# Mutants of a minibinder against a Klebsiella LuxR-family regulator

The target is a LuxR-family transcriptional regulator from Klebsiella, or possibly one domain of it.

Target sequence: MRSLINSISIITSSEGFVFVDFSWRNIHFFMNDEWVEYLASTNMKVILLADVKMAALANYYKQNEKSVTEVLYLSEGLGATLINFRKVFIGLPLFRRSGRALTKKERQVLYLTLKHKGVADISTEMSLDVKSVYNIRQRIESKIGMKIRRFA

Starting binder sequence: DEEEEEEEEAEKIVLLLLYFLITLFGSDDTEVEIEKKKKKEEDEEEVTYTLTFTDKNGKKKKTKKISLKVVKKRFKSSGGDLPLYFVELIEN

All structures and binding changes described here are computed, not measured.

## 1. F75->I + E88->H

Modeling suggests that, with F75->I + E88->H, the binder loses much of its affinity. Binder loop residue F75 lies against target E34, W35 and Y38, whereas isoleucine reaches only Y38. Strand residue H88 gains a hydrogen bond to the target's S13 backbone, but binder S78 loses one to target E34. Neither mutation can be blamed alone, and the starting design remains the incumbent.

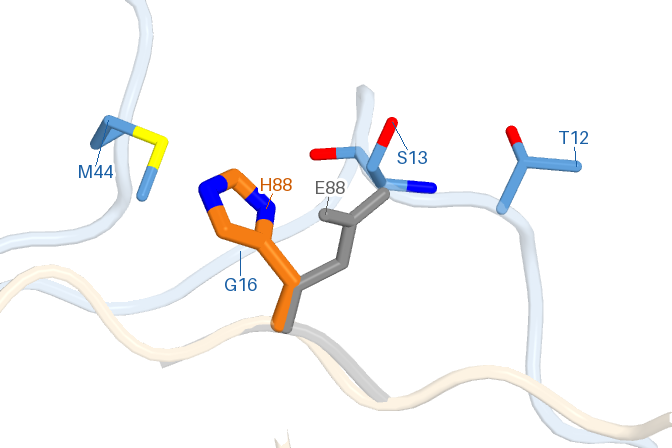
E88->H near target T12, S13, G16 and M44, with the old side chain gray, the new one orange and target residues blue. Only one of the repeated predictions is pictured each time, with dashes for its possible hydrogen bonds; the text counts only contacts that most of the models share.

## 2. L16->T + L84->Y

When it comes to L16->T + L84->Y, predicted binding gets far worse. In the incumbent, L16 on helix 1 meets target T81 and L82, while strand residue L84 meets target V18, Y38 and L39. The mutant cannot be placed reliably; either the smaller threonine or the bulkier tyrosine might spoil these largely hydrophobic contacts.

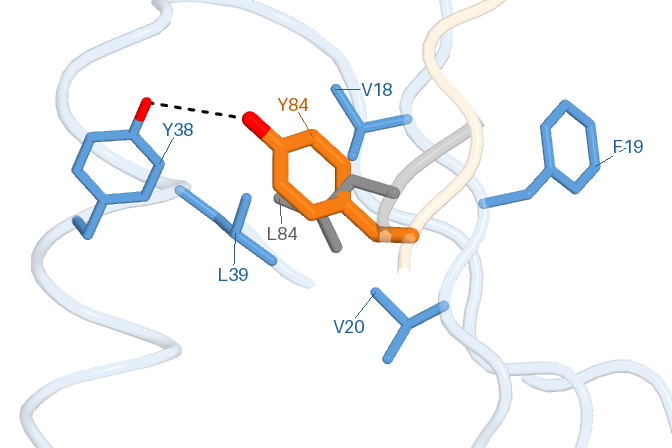
L84->Y near target V18, F19, V20, Y38 and L39.

## 3. L24->W + K64->I

L24->W + K64->I: computed binding deteriorates sharply versus the incumbent. Binder L24, on helix 1, rests against target F89, and strand residue K64 only grazes target I5. No dependable binding mode emerges, so crowding by tryptophan is a conjecture.

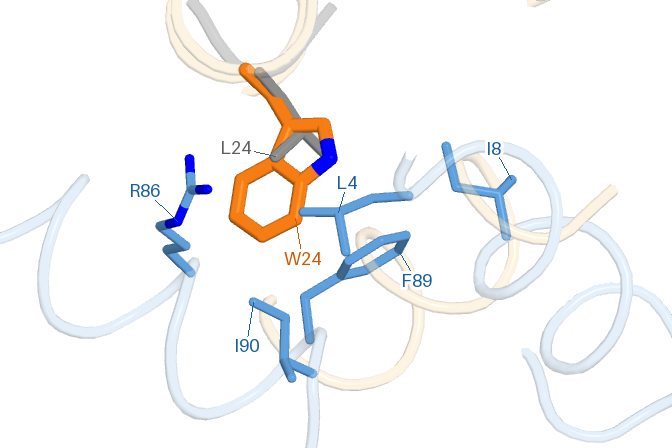
L24->W, overlaid on the earlier pose, near target L4, I8, R86, F89 and I90.

## 4. S77->Q

Modeling suggests that S77->Q costs the binder a great deal of affinity. The serine sits in a binder loop against target E34. The mutant's placement is uncertain, but a longer side chain may not suit this close approach.

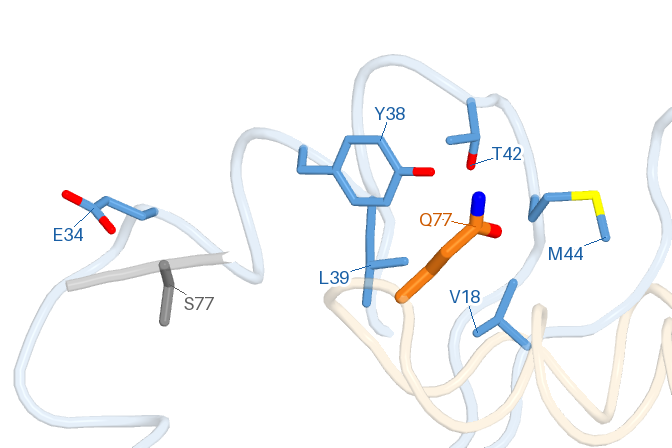
S77->Q, overlaid on the earlier pose, near target V18, E34, Y38, L39, T42 and M44.

## 5. I13->Y

With I13->Y, predicted binding gets much worse. Binder I13 extends from helix 1 to F19 and L49 on the target's strands. The mutant finds no convincing pose, perhaps because this hydrophobic site cannot accommodate a large ring bearing a hydroxyl.

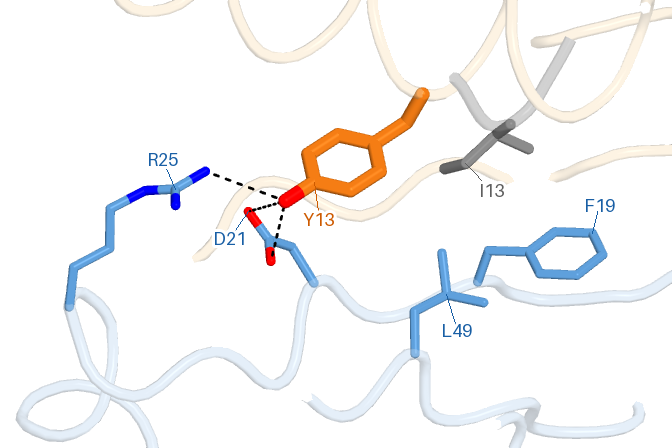
I13->Y near target F19, D21, R25 and L49.

## 6. L82->R

L82->R: modeled binding improves over the incumbent. The binder's loop leucine touches target F29 and F30; arginine keeps F29 and hydrogen-bonds to N26, despite the like charge of target R25 nearby. Its long stem and polar tip plausibly suit this mixed surface. The binder also shifts, with L16 moving from target T81 to L74 and F20 gaining target L82, so the benefit may not be purely local. This mutant becomes the incumbent.

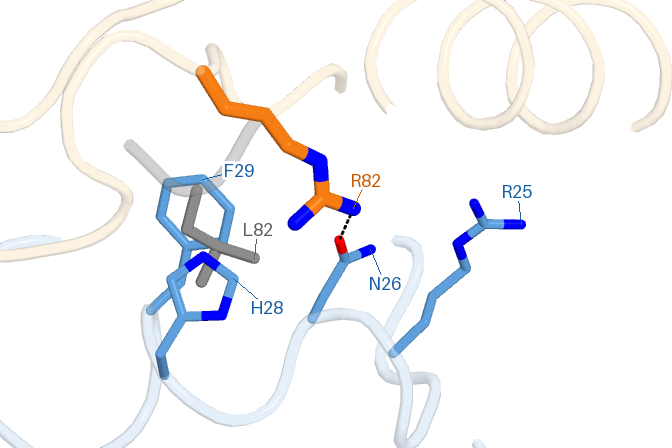
L82->R near target R25, N26, H28 and F29, with the old binder overlaid on the new pose.

## 7. E88->D

Modeling suggests that, with E88->D, affinity falls steeply. In the incumbent's shifted pose, binder E88 lies along target V18 and M44. The mutant has no trustworthy pose. Since the charge is unchanged, aspartate's shorter reach or poorer fit to a strand may be responsible.

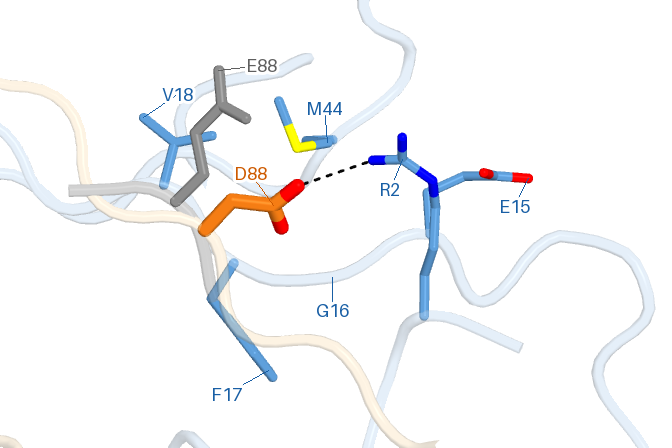
E88->D near target R2, E15, G16, F17, V18 and M44.

## 8. E6->F

As for E6->F, predicted binding stays about where it is. Binder E6, on helix 1, hydrogen-bonds to target N26 but sits near the like-charged D21. Phenylalanine makes no lasting contact, and the binder shifts. Losing an attraction and a repulsion together may roughly balance out. The mutation is not retained.

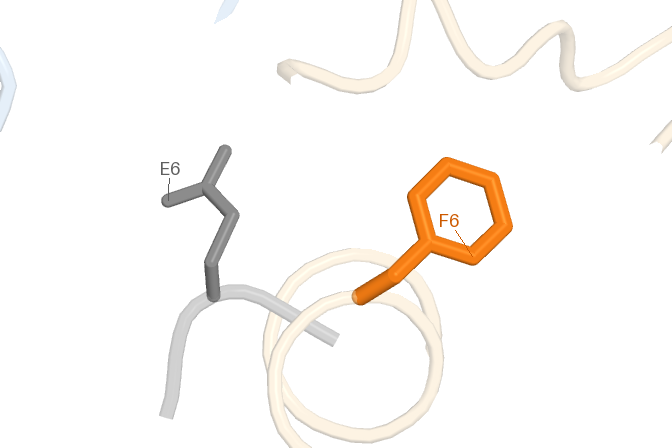
E6->F, with the old binder overlaid on the new pose and no target residue close enough to draw.

## 9. K73->W

K73->W: computed binding holds steady versus the incumbent. The strand lysine touches target Y38, and tryptophan adds E34 and W35. However, the pose shifts and binder I13 loses target L49, which may offset the broader contact. The incumbent stands.

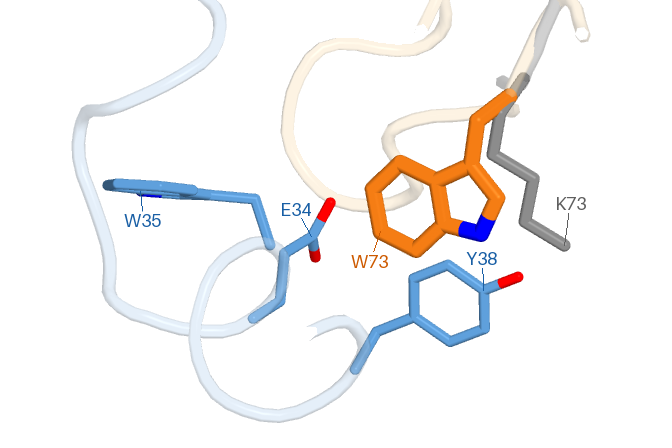
K73->W near target E34, W35 and Y38.

## 10. F75->A

Modeling suggests that F75->A strips away much of the binder's affinity. The mutant cannot be positioned with confidence. A methyl group presumably cannot replace the ring that spans target E34, W35 and Y38, consistent with the reduced coverage by isoleucine in mutant 1.

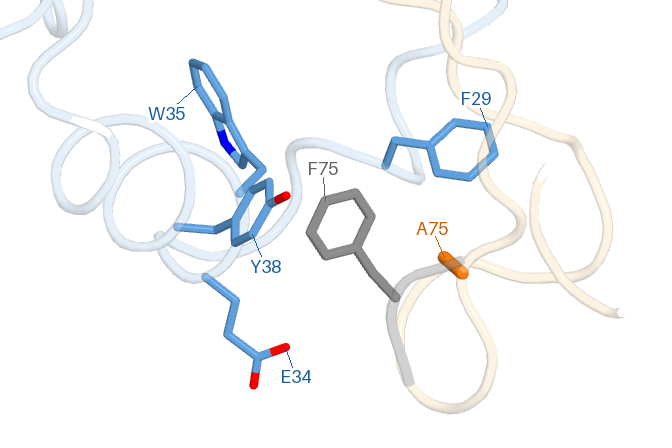
F75->A near target F29, E34, W35 and Y38.

## 11. D55->F

For D55->F, predicted binding is essentially unchanged. The strand aspartate skims target S3 and I5, while phenylalanine settles against M1 and I5. Binder F20 meanwhile trades target R86 and F89 for L78 and T81. Extra hydrophobic contact at the target's N-terminus brings no evident net gain, and the incumbent is kept.

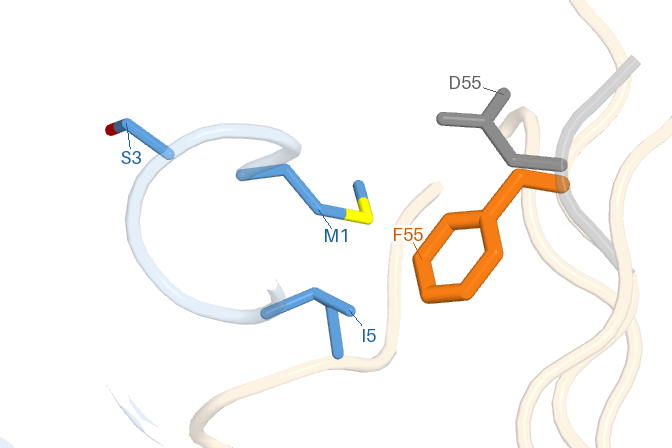
D55->F near target M1, S3 and I5.

## 12. L24->E + G80->L

L24->E + G80->L: modeled binding improves over the incumbent. Binder L24 lies against target R86 and F89; glutamate instead forms a salt bridge with R86. In the binder loop, G80 has no persistent contact, whereas leucine covers target H28 and F29. Binder E91 also gains a hydrogen bond to target S9. Charge pairing and added hydrophobic burial could both help, but their shares cannot be separated. Both mutations join R82 in the new incumbent.

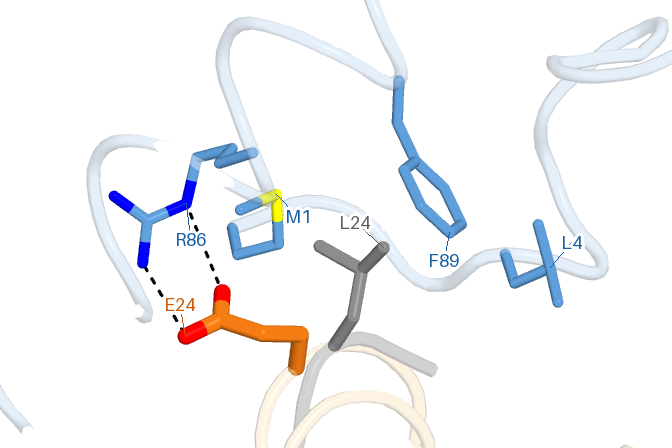
L24->E near target M1, L4, R86 and F89.

## 13. F75->Y + S77->Q

Modeling suggests that, with F75->Y + S77->Q, the binder loses affinity heavily. The incumbent's F75 contacts target F29, E34, W35 and Y38, but tyrosine keeps only F29 as the pose shifts. Binder S77 hydrogen-bonds to target N32 and E34, whereas glutamine merely brushes N32. Mutant 4 makes glutamine a suspect, although this pair does not isolate it.

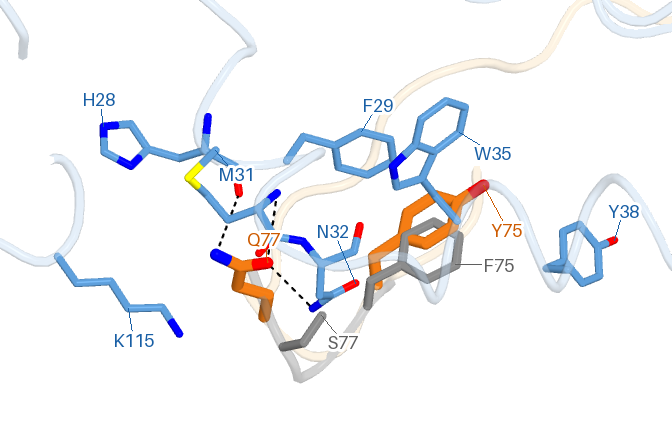
F75->Y + S77->Q near target H28, F29, M31, N32, W35, Y38 and K115.

## 14. V32->I + K64->R

With V32->I + K64->R, predicted binding stays much the same. Binder strand position 32 makes no regular target contact with either residue. At position 64, arginine exchanges contact with target I5 for hydrogen bonds to the backbone of N6 and I8. These may only compensate for losses elsewhere, such as binder L21 leaving target F89. Neither mutation is carried forward.

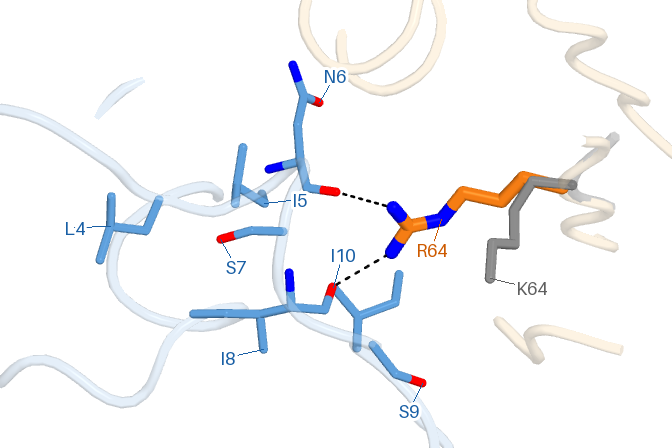
K64->R near target residues L4 through I10.

## 15. F75->N + S78->F

F75->N + S78->F: computed binding deteriorates versus the incumbent. Asparagine gives up all the target contacts of binder F75. Loop residue S78 touches target F29, while its replacement reaches E34 and Y38 in a shifted pose. The new ring may partly substitute for the old, which could explain a milder loss than with F75->A.

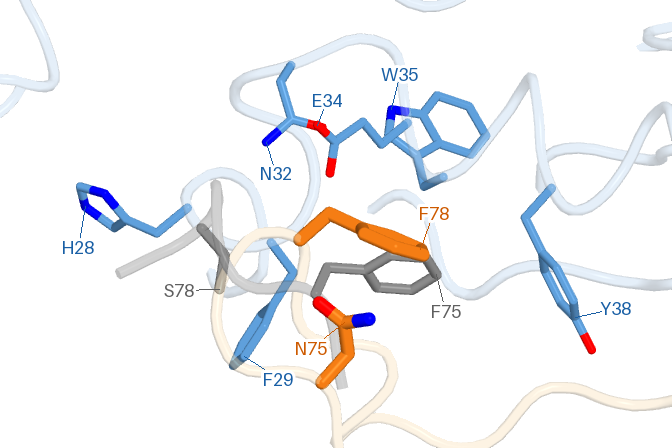
F75->N + S78->F near target H28, F29, N32, E34, W35 and Y38.

## 16. E9->A + E91->Q

Modeling suggests that, with E9->A + E91->Q, the binder retains its affinity. Alanine on helix 1 removes a like charge beside target D21. On the binder's last strand, glutamine loses the hydrogen bonds E91 makes to target S9 and the backbone of I10 and I11. The effects may cancel, or both may be small. The incumbent is unchanged.

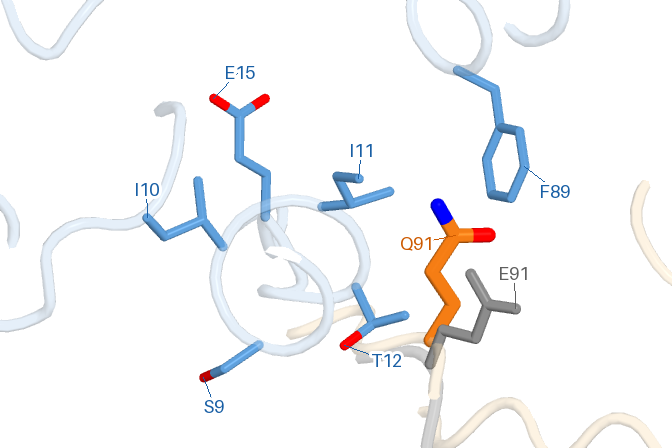
E91->Q near target S9, I10, I11, T12, E15 and F89.

## 17. F75->Y + I90->K

When it comes to F75->Y + I90->K, predicted binding remains about level. Tyrosine preserves contact with target F29, E34 and W35, though not Y38, and lysine on the binder's last strand touches target M44 as isoleucine does. Tyrosine thus appears tolerable here, pointing further toward S77->Q as the problem in mutant 13. Neither mutation is adopted.

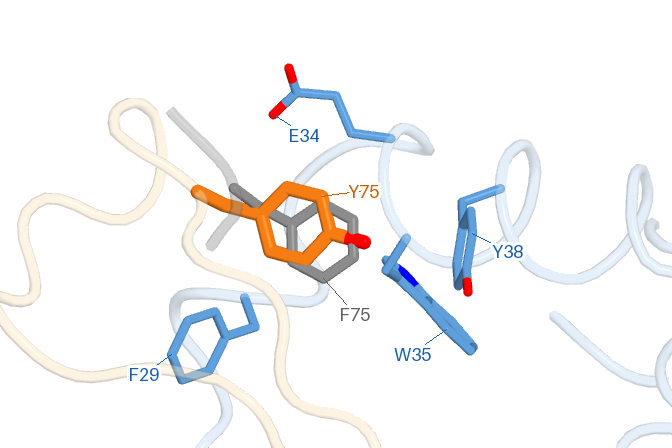
F75->Y near target F29, E34, W35 and Y38.

## The resulting design

The best design is mutant 12, which carries L24->E + G80->L + L82->R. It has a confidently modeled interface and is predicted to bind far better than the starting design.

Final binder sequence: DEEEEEEEEAEKIVLLLLYFLITEFGSDDTEVEIEKKKKKEEDEEEVTYTLTFTDKNGKKKKTKKISLKVVKKRFKSSGLDRPLYFVELIEN

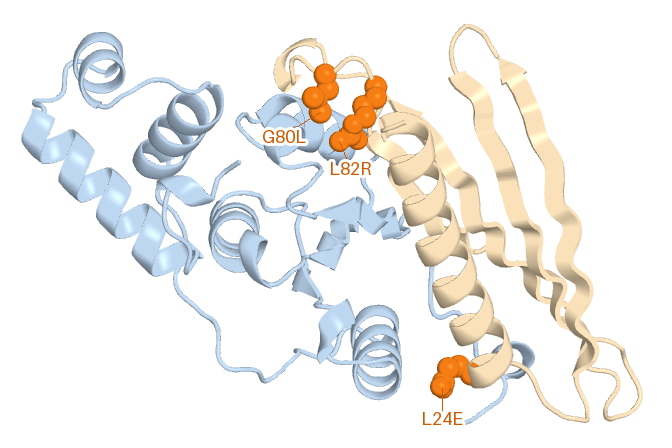
The whole final complex, with the target pale blue, the binder pale orange and side chains that differ from the start as orange spheres.

## What the predictions favor

The modeled interface rests on binder helix 1, the last strand and the loop before it. On the helix, the predictions favor a compact hydrophobic residue at 13, facing target L49. Binder L16, L17 and F20 cover the patch around target F85, though none is tested alone. On the strand, V87 and L89 pair with the backbone of target F19 and F17, and position 88 prefers glutamate to aspartate beside target V18 and M44.

In the loop, the predictions favor an aromatic ring at 75 against target F29 and W35, a small hydrogen-bonding serine at 77 beside target N32 and E34, and arginine at 82 reaching target N26. Leucine at 80, against target H28 and F29, and glutamate at 24, opposite target R86, are favored as a pair.

The changes to avoid are tyrosine at 13, a small side chain at 75, glutamine at 77 and aspartate at 88, along with the combinations L16->T + L84->Y and L24->W + K64->I. Adding aromatic bulk at 6, 55 or 73 offers no predicted advantage.